# Nanobody mutations against an Azospirillum MaoC-like dehydratase domain

A tryptophan marks this site, set in a helix with leucines and an arginine close by. The target is the N-terminal region of a MaoC-like dehydratase domain-containing protein from Azospirillum, and the binder is a 126-residue nanobody. Every structure and binding effect here is a prediction, with no experimental measurement behind it.

Target sequence: MHLFDTLREGAAFGAQELHLSDALMERWTSLYPDDPPDGRMPAGMIAVASMRAYSSLVVPRPPGNIHGSQRYEMLRRPVVGERLTTRIACAGKELKRDRRWVHFDTETVGEDGTPCFRGRMTILWAA

Starting nanobody: EVQLVESGGGLVQPGGSLRLSCAASGRLSSAYTLAWFRQAPGQEREFVAGIDLLFEQPLYADSVRGRFTNSRDNSKNTLYLQMNSLRAEDTAVYYCAAFKGLPFDFNPDAYAYAYWGQGTLVTVSS

Predicted starting complex, target first:
């Protein structure tokens, strides 16, 4: 269980792969028709893929965590057909006005290791 | 309106196989995650298997992992559960249920699911 007191700045939680397949793009368009891929990773999918990495890699988590904020830095927009790897690590934690805040950094890279985008998630930690 | 219809249940011997189907209609086809639950007599409904909408990543309860295969036919808007190596403890009414959440997420708790099929009975007995 990843508790606030045991989380450490710099702790890595592994990596998750994502293939930007035509089938994935078709499913995305069905769910979010206003955000079409147009040959490239859809804008909204950047956040969804990053949140998926958090949800699947930072486990187990206490119940009742609340997402506070997310930020993304775009370096290169991936293209359809690419295979991406997202890594996530604890970037720090704060106790503010009796609330527990945890920060995670994500980095998504292409097959050759070139960075595509980076994210920062801030989550209100329940325990 | 949302409707879920299960089929494929029946009587089978231990070690046998069955394939369940869940046909979804209405607004479920593109917006809801579908999952299989089961309920044995005197028990609460328990999560069996699910497949997420976006990444099509399957999830299984530990009790069925390696024996059951969850799959989806997008052209028919149908969820399948292939059940192999069936055991007496698999005897239950099997339900298809629908949950609206993140497109990569599952909820193993039955109370989170808004829509349920009528169920299909699977009996594993010699």
């Amino acid at each position: 269980m990843h508790l606030f007191d045991t989380l450490r700045e710099g702790a890595a939680f592994g990596a998750q792969e994502l293939h930007l397949s035509d089938a994935l793009m078709e499913r995305w368009t069905s769910l979010y028709p206003d955000d079409p891929p147009d040959g490239r990773m859809p804008a909204g999918m950047i956040a969804v893929a990053s949140m998926r990495a958090y949800s699947s890699l930072v486990v187990p988590r206490p119940p009742g965590n609340i997402h506070g904020s997310q930020r993304y830095e775009m370096l290169r927009r991936p293209v359809v057909g690419e295979r991406l790897t997202t890594r996530i690590a604890c970037a720090g934690k704060e106790l503010k006005r009796d609330r527990r805040w945890v920060h995670f950094d994500t980095e998504t890279v292409g097959e050759d290791g070139t960075p595509c985008f980076r994210g920062r998630m801030t989550i209100l930690w329940a325990a | 309106e949302v409707q879920l219809v299960e089929s494929g249940g029946g009587l089978v011997q231990p070690g046998g196989s069955l394939r369940l189907s869940c046909a979804a209609s209405g607004r479920l086809s593109s917006a809801y995650t579908l999952a299989w639950f089961r309920q044995a007599p005197g028990q609460e409904r328990e999560f069996v298997a699910g497949i997420d909408l976006l990444f099509e990543q399957p999830l299984y309860a530990d009790s069925v992992r390696g024996r059951f295969t969850n799959s989806r036919d997008n052209s028919k808007n149908t969820l399948y559960l292939q059940m192999n190596s069936l055991r007496a403890e698999d005897t239950a009414v099997y339900y298809c249920a629908a949950f609206k959440g993140l497109p990569f997420d599952f909820n193993p708790d039955a109370y989170a699911y808004a829509y349920w099929g009528q169920g299909t009975l699977v009996t594993v007995s010699s």

Numbering runs sequentially along each chain, without an antibody scheme. Mutations are always in the binder, and each trial is compared with the parent sequence, the best design so far. The start has no reliable pose on the target.

## 1. E56I+F104Y

The binder's E56 in CDR2 loses its charge, and F104 in CDR3 gains a hydroxyl. Neither has defined contacts in the parent sequence. Predicted binding is weaker. The variant also lacks a reliable pose, so contacts cannot explain the drop.

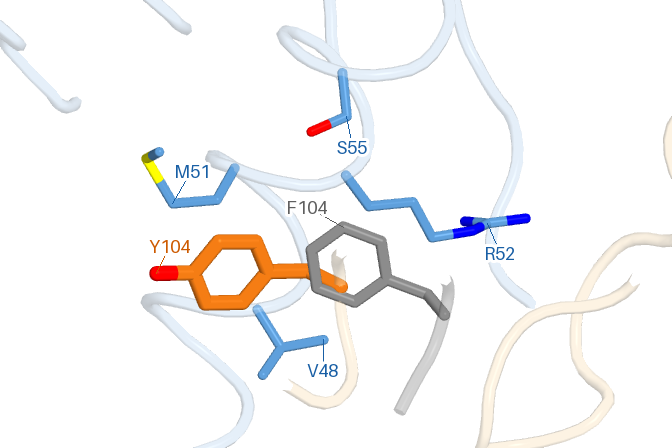
F104Y near target V48, M51, R52 and S55, with the old side chain in gray, the new one in orange and target residues in blue. Here and below, any dashes link polar atoms that lie close in one sampled model; the discussion ignores those that don't recur across predictions.

## 2. L53D+F55D

Two hydrophobic CDR2 residues, neither with known partners, become aspartates. The result is weaker predicted binding and still no settled pose. Losing nonpolar surface may be the cost, but no contacts confirm it.

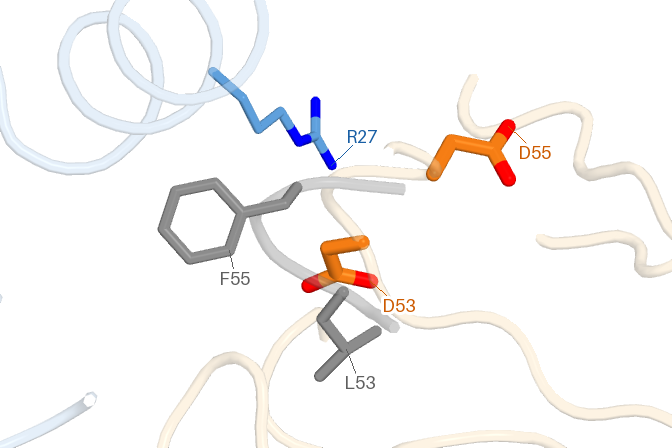
L53D+F55D near target R27, with the old binder laid onto the new pose.

## 3. F55L+F104S

Both phenylalanines, still without assigned contacts, give up their rings, for leucine in CDR2 and serine in CDR3. Predicted binding weakens. The placement stays uncertain, and neither mutation can be singled out.

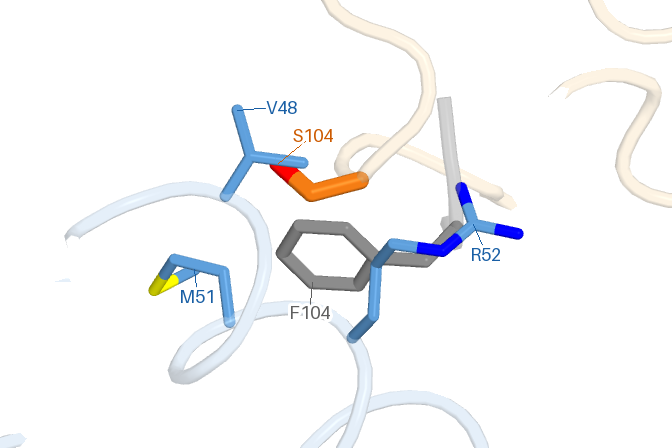
F104S near target V48, M51 and R52, with the old binder laid onto the new pose.

## 4. F55L+F104L

The same unplaced phenylalanines both become leucine, which keeps them hydrophobic. Predicted binding is again weaker, with no dependable pose. Hydrophobicity alone may not replace a ring at one or both positions.

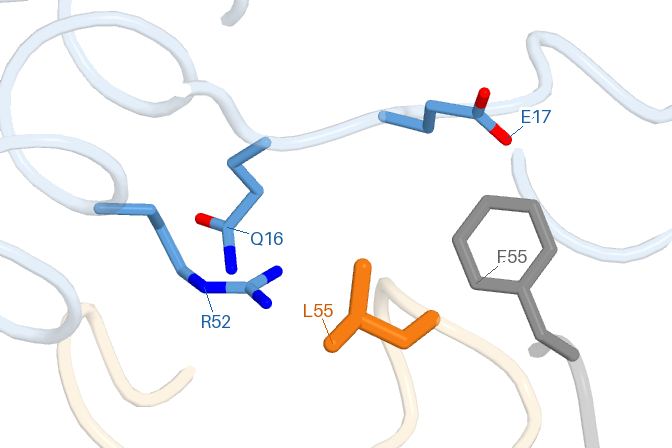
F55L near target Q16, E17 and R52, with the old binder laid onto the new pose.

## 5. S30D+F104L

F104L is now paired with an acid in place of CDR1's S30. Neither original residue has an established contact. Predicted binding is about the same, and the starting sequence remains the parent.

The binder's L104 rests against target R52, while D30 finds no consistent partner. This hints that F55L caused the loss in trial 4, though S30D could be masking a cost of F104L.

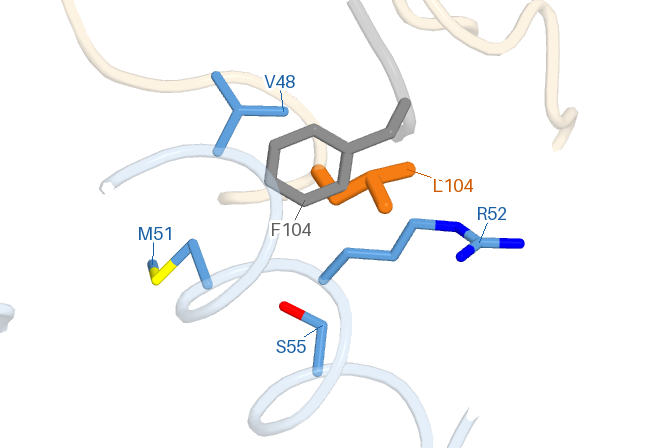
F104L among target V48, M51, R52 and S55.

## 6. S30G+Q57D

The binder's S30 loses its side chain, and Q57 in CDR2 becomes a short acid. Neither has defined contacts beforehand. Predicted binding is stronger, and this becomes the parent sequence.

D57 forms a salt bridge with target R52, while G30 only grazes target L31. The charge pair plausibly helps fix CDR2 in place, although added flexibility from the glycine could also contribute.

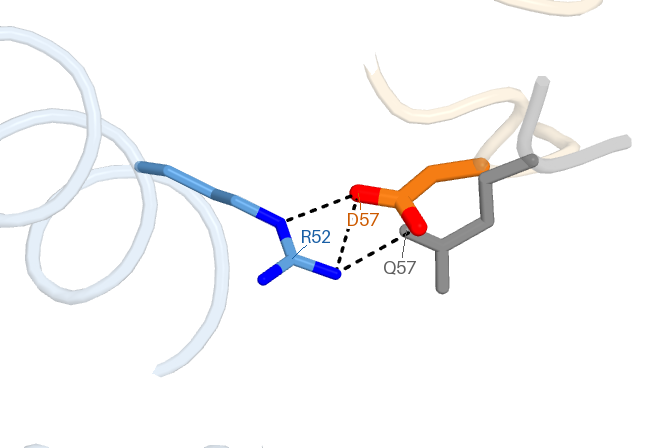
Q57D beside target R52.

## 7. L54A+D57L

In the new parent sequence, the binder's L54 nestles against target L24, R27, W28 and L31, and its backbone hydrogen-bonds to R27. It shrinks to alanine, while D57, the partner of target R52, becomes leucine. Predicted binding is much weaker, and the pose is no longer reliable. Alanine probably leaves the hydrophobic patch underfilled, and leucine cannot form the salt bridge.

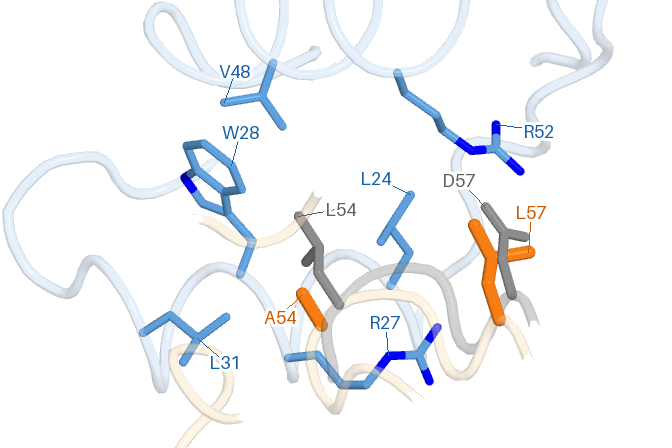
L54A+D57L laid onto the earlier design's pose, with target L24, R27, W28, L31, V48 and R52.

## 8. L54I+D57E

These mutations are conservative: the leucine against target W28 becomes its isomer, and the acid paired with target R52 lengthens by one carbon. Predicted binding is weaker, and no firm pose remains. Branching or reach may matter here as well as chemical class, though the two effects cannot be separated.

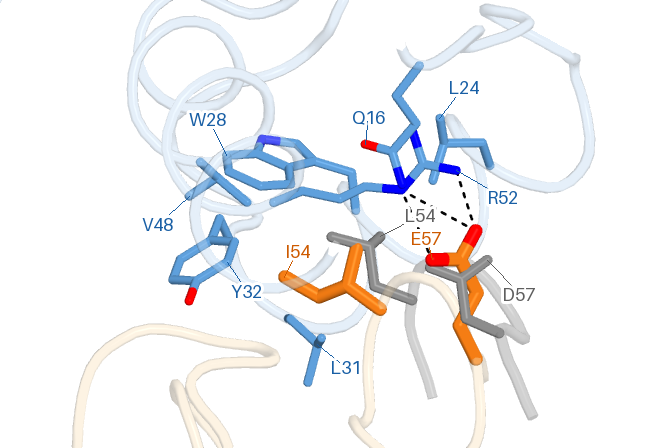
L54I+D57E with target Q16, L24, W28, L31, Y32, V48 and R52.

## 9. L54I+E56P

The same isoleucine replaces L54 in the patch around target W28. Proline replaces E56, which lies along target R27 and forms a salt bridge with it. The variant has much weaker predicted binding and no trustworthy pose. The drop exceeds that of trial 8, perhaps because proline both removes a charge pair and constrains the CDR2 backbone.

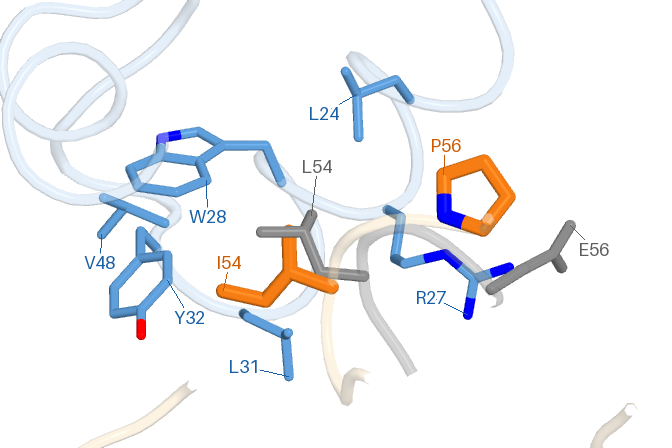
L54I+E56P with target L24, R27, W28, L31, Y32 and V48.

## 10. A31T+L54R

The binder's A31 in CDR1, which brushes target L31, becomes threonine, and L54 against the tryptophan patch becomes arginine. Predicted binding is far weaker, with no secure placement. A positive charge probably suits neither the nonpolar patch nor neighboring target R27. The threonine's share is unknown.

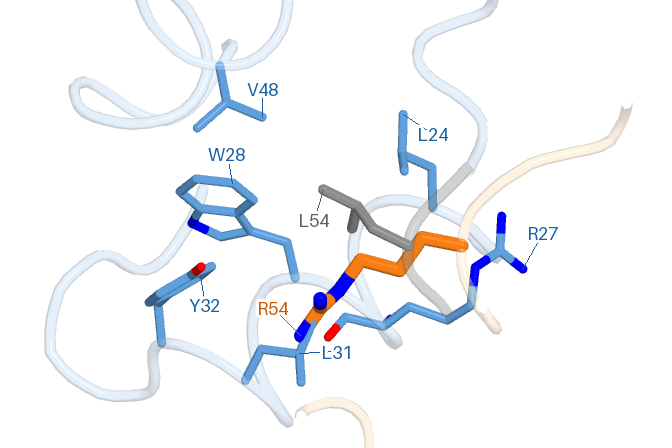
L54R laid onto the earlier design's pose, with target L24, R27, W28, L31, Y32 and V48.

## 11. D57Y+P103W

Large aromatics replace D57, which pairs with target R52, and CDR3's P103, which sits against target L31 and Y32. Predicted binding weakens, and the pose becomes uncertain. Tyrosine gives up the charge pairing, and tryptophan may crowd the interface or reshape the loop.

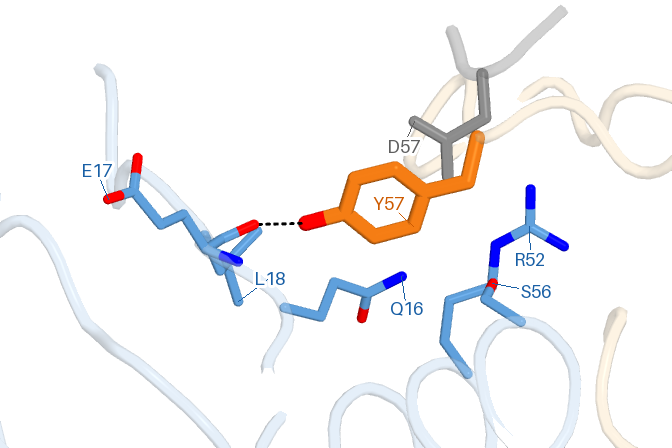
D57Y near target Q16, E17, L18, R52 and S56.

## 12. L53K+L54Q

The binder's L53, in light contact with target R27 and L31, becomes lysine. Its neighbor L54, against target W28 and the surrounding helix, becomes glutamine. Much weaker predicted binding follows, without a reliable pose. Glutamine is likely too polar for the patch, and lysine may be repelled by target R27.

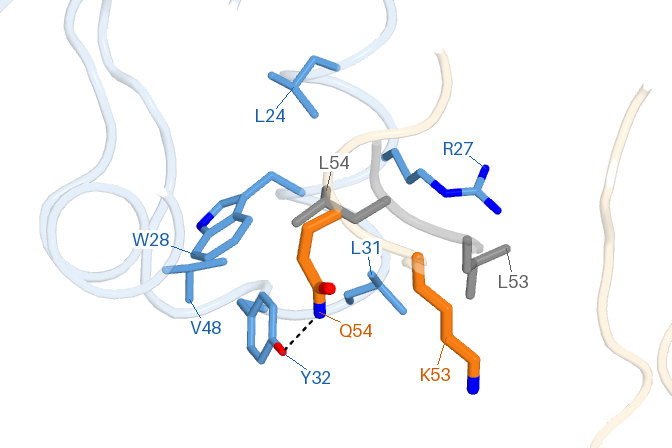
L53K+L54Q with target L24, R27, W28, L31, Y32 and V48.

## 13. L54Y+D57Q

Tyrosine replaces L54 at the tryptophan patch, and D57 reverts to glutamine, giving up the charge that pairs with target R52. Predicted binding is far weaker, and the model settles on no pose. The ring may fit poorly where leucine sits, but the missing salt bridge could account for much of the loss.

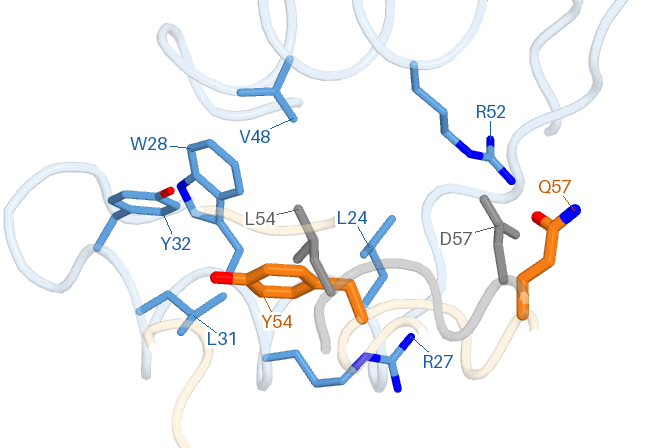
L54Y+D57Q laid onto the earlier design's pose, with target L24, R27, W28, L31, Y32, V48 and R52.

## 14. L53V+F104P

The binder's L53, which only skims target R27 and L31, shortens to valine. F104, lying against target V48 and M51, becomes proline. Predicted binding is stronger, and both mutations enter the parent sequence.

V53 now packs against target L31. P104 keeps the contact with target M51 and adds a backbone hydrogen bond to target S55. Valine may seat more snugly, and proline may hold CDR3 in a useful shape, but neither is tested alone.

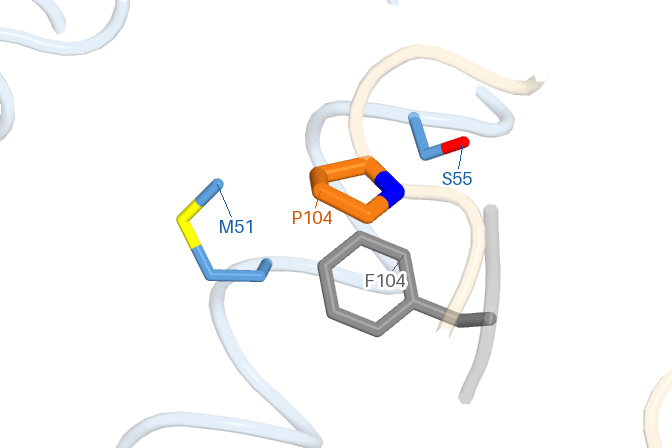
F104P near target M51 and S55, with the old binder laid onto the new pose.

## 15. D57T+P103H

Threonine replaces D57, the salt-bridge partner of target R52. Histidine replaces P103, which now makes only glancing contact with target S55. Predicted binding comes out weaker.

T57 still hydrogen-bonds to target R52, and H103 leans on target M51. A neutral hydrogen bond is probably a poor substitute for the charge pair, and losing the proline may loosen CDR3.

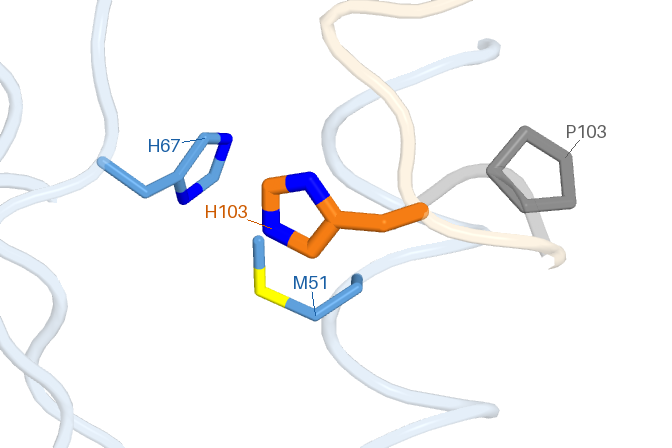
P103H near target M51 and H67, with the old binder laid onto the new pose.

## 16. A31L+F99V

The binder's A31, lightly touching target L31 and Y32, grows to leucine. F99 in CDR3, which has no consistent target contact, shrinks to valine. Predicted binding is much stronger, and both mutations are kept.

The new leucine packs against target Y32 and makes a backbone hydrogen bond to it, while V99 still has no steady partner. Elsewhere, the binder's F55 gains contact with target A49, and its L102 trades target V48 for R52. The leucine probably fills space that alanine leaves open, though V99 may also help by letting the loops resettle.

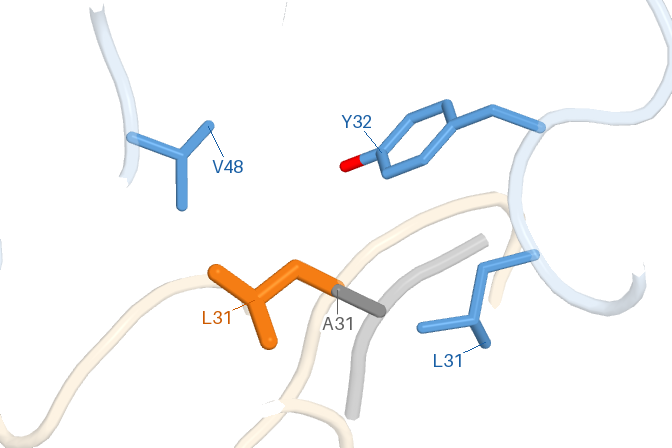
A31L near target L31, Y32 and V48.

## The resulting design

The best design is that of trial 16, carrying S30G+A31L+L53V+Q57D+F99V+F104P. Its predicted binding is far stronger than that of the start, and its interface is modelled with confidence.

Final nanobody: EVQLVESGGGLVQPGGSLRLSCAASGRLSGLYTLAWFRQAPGQEREFVAGIDVLFEDPLYADSVRGRFTNSRDNSKNTLYLQMNSLRAEDTAVYYCAAVKGLPPDFNPDAYAYAYWGQGTLVTVSS

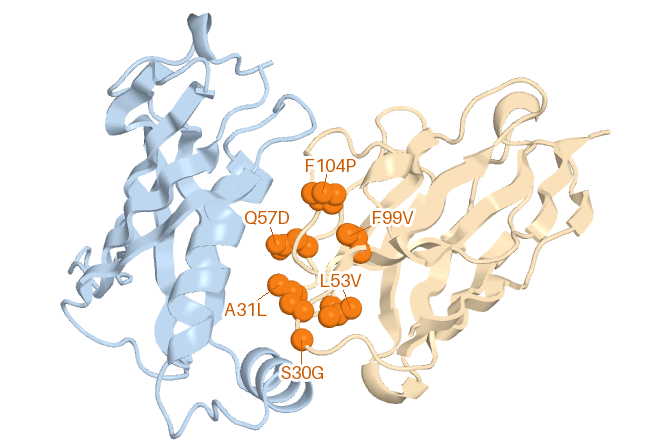
The whole final complex, with the target in pale blue, the binder in pale orange and side chains that differ from the start as orange spheres.

## What this target wants

The predictions favor a hydrophobic CDR2 core with acids alongside it. The binder's L54 covers target L24, R27, W28 and L31, with V53 also against L31, while F55 spans target L18, L24, V48, A49 and R52. The binder's E56 and D57 pair with target R27 and R52 respectively, and framework N74 also rests on R27.

Around that core, the models favor leucine at binder position 31 against target Y32, and a proline-rich CDR3 with nonpolar side chains. The binder's L102 lies on target M51, R52 and S55, and its F106 on target V59. The backbones of P103 and P104 hydrogen-bond to target S55 and R61 respectively.

The predictions argue most against replacing the binder's L54, whether with something smaller, differently branched, aromatic or polar, or D57, even with glutamate. They also disfavor charge at binder position 53 and the loss of F55, E56 or P103. Every trial changes two residues, so these preferences are inferred from pairs of mutations.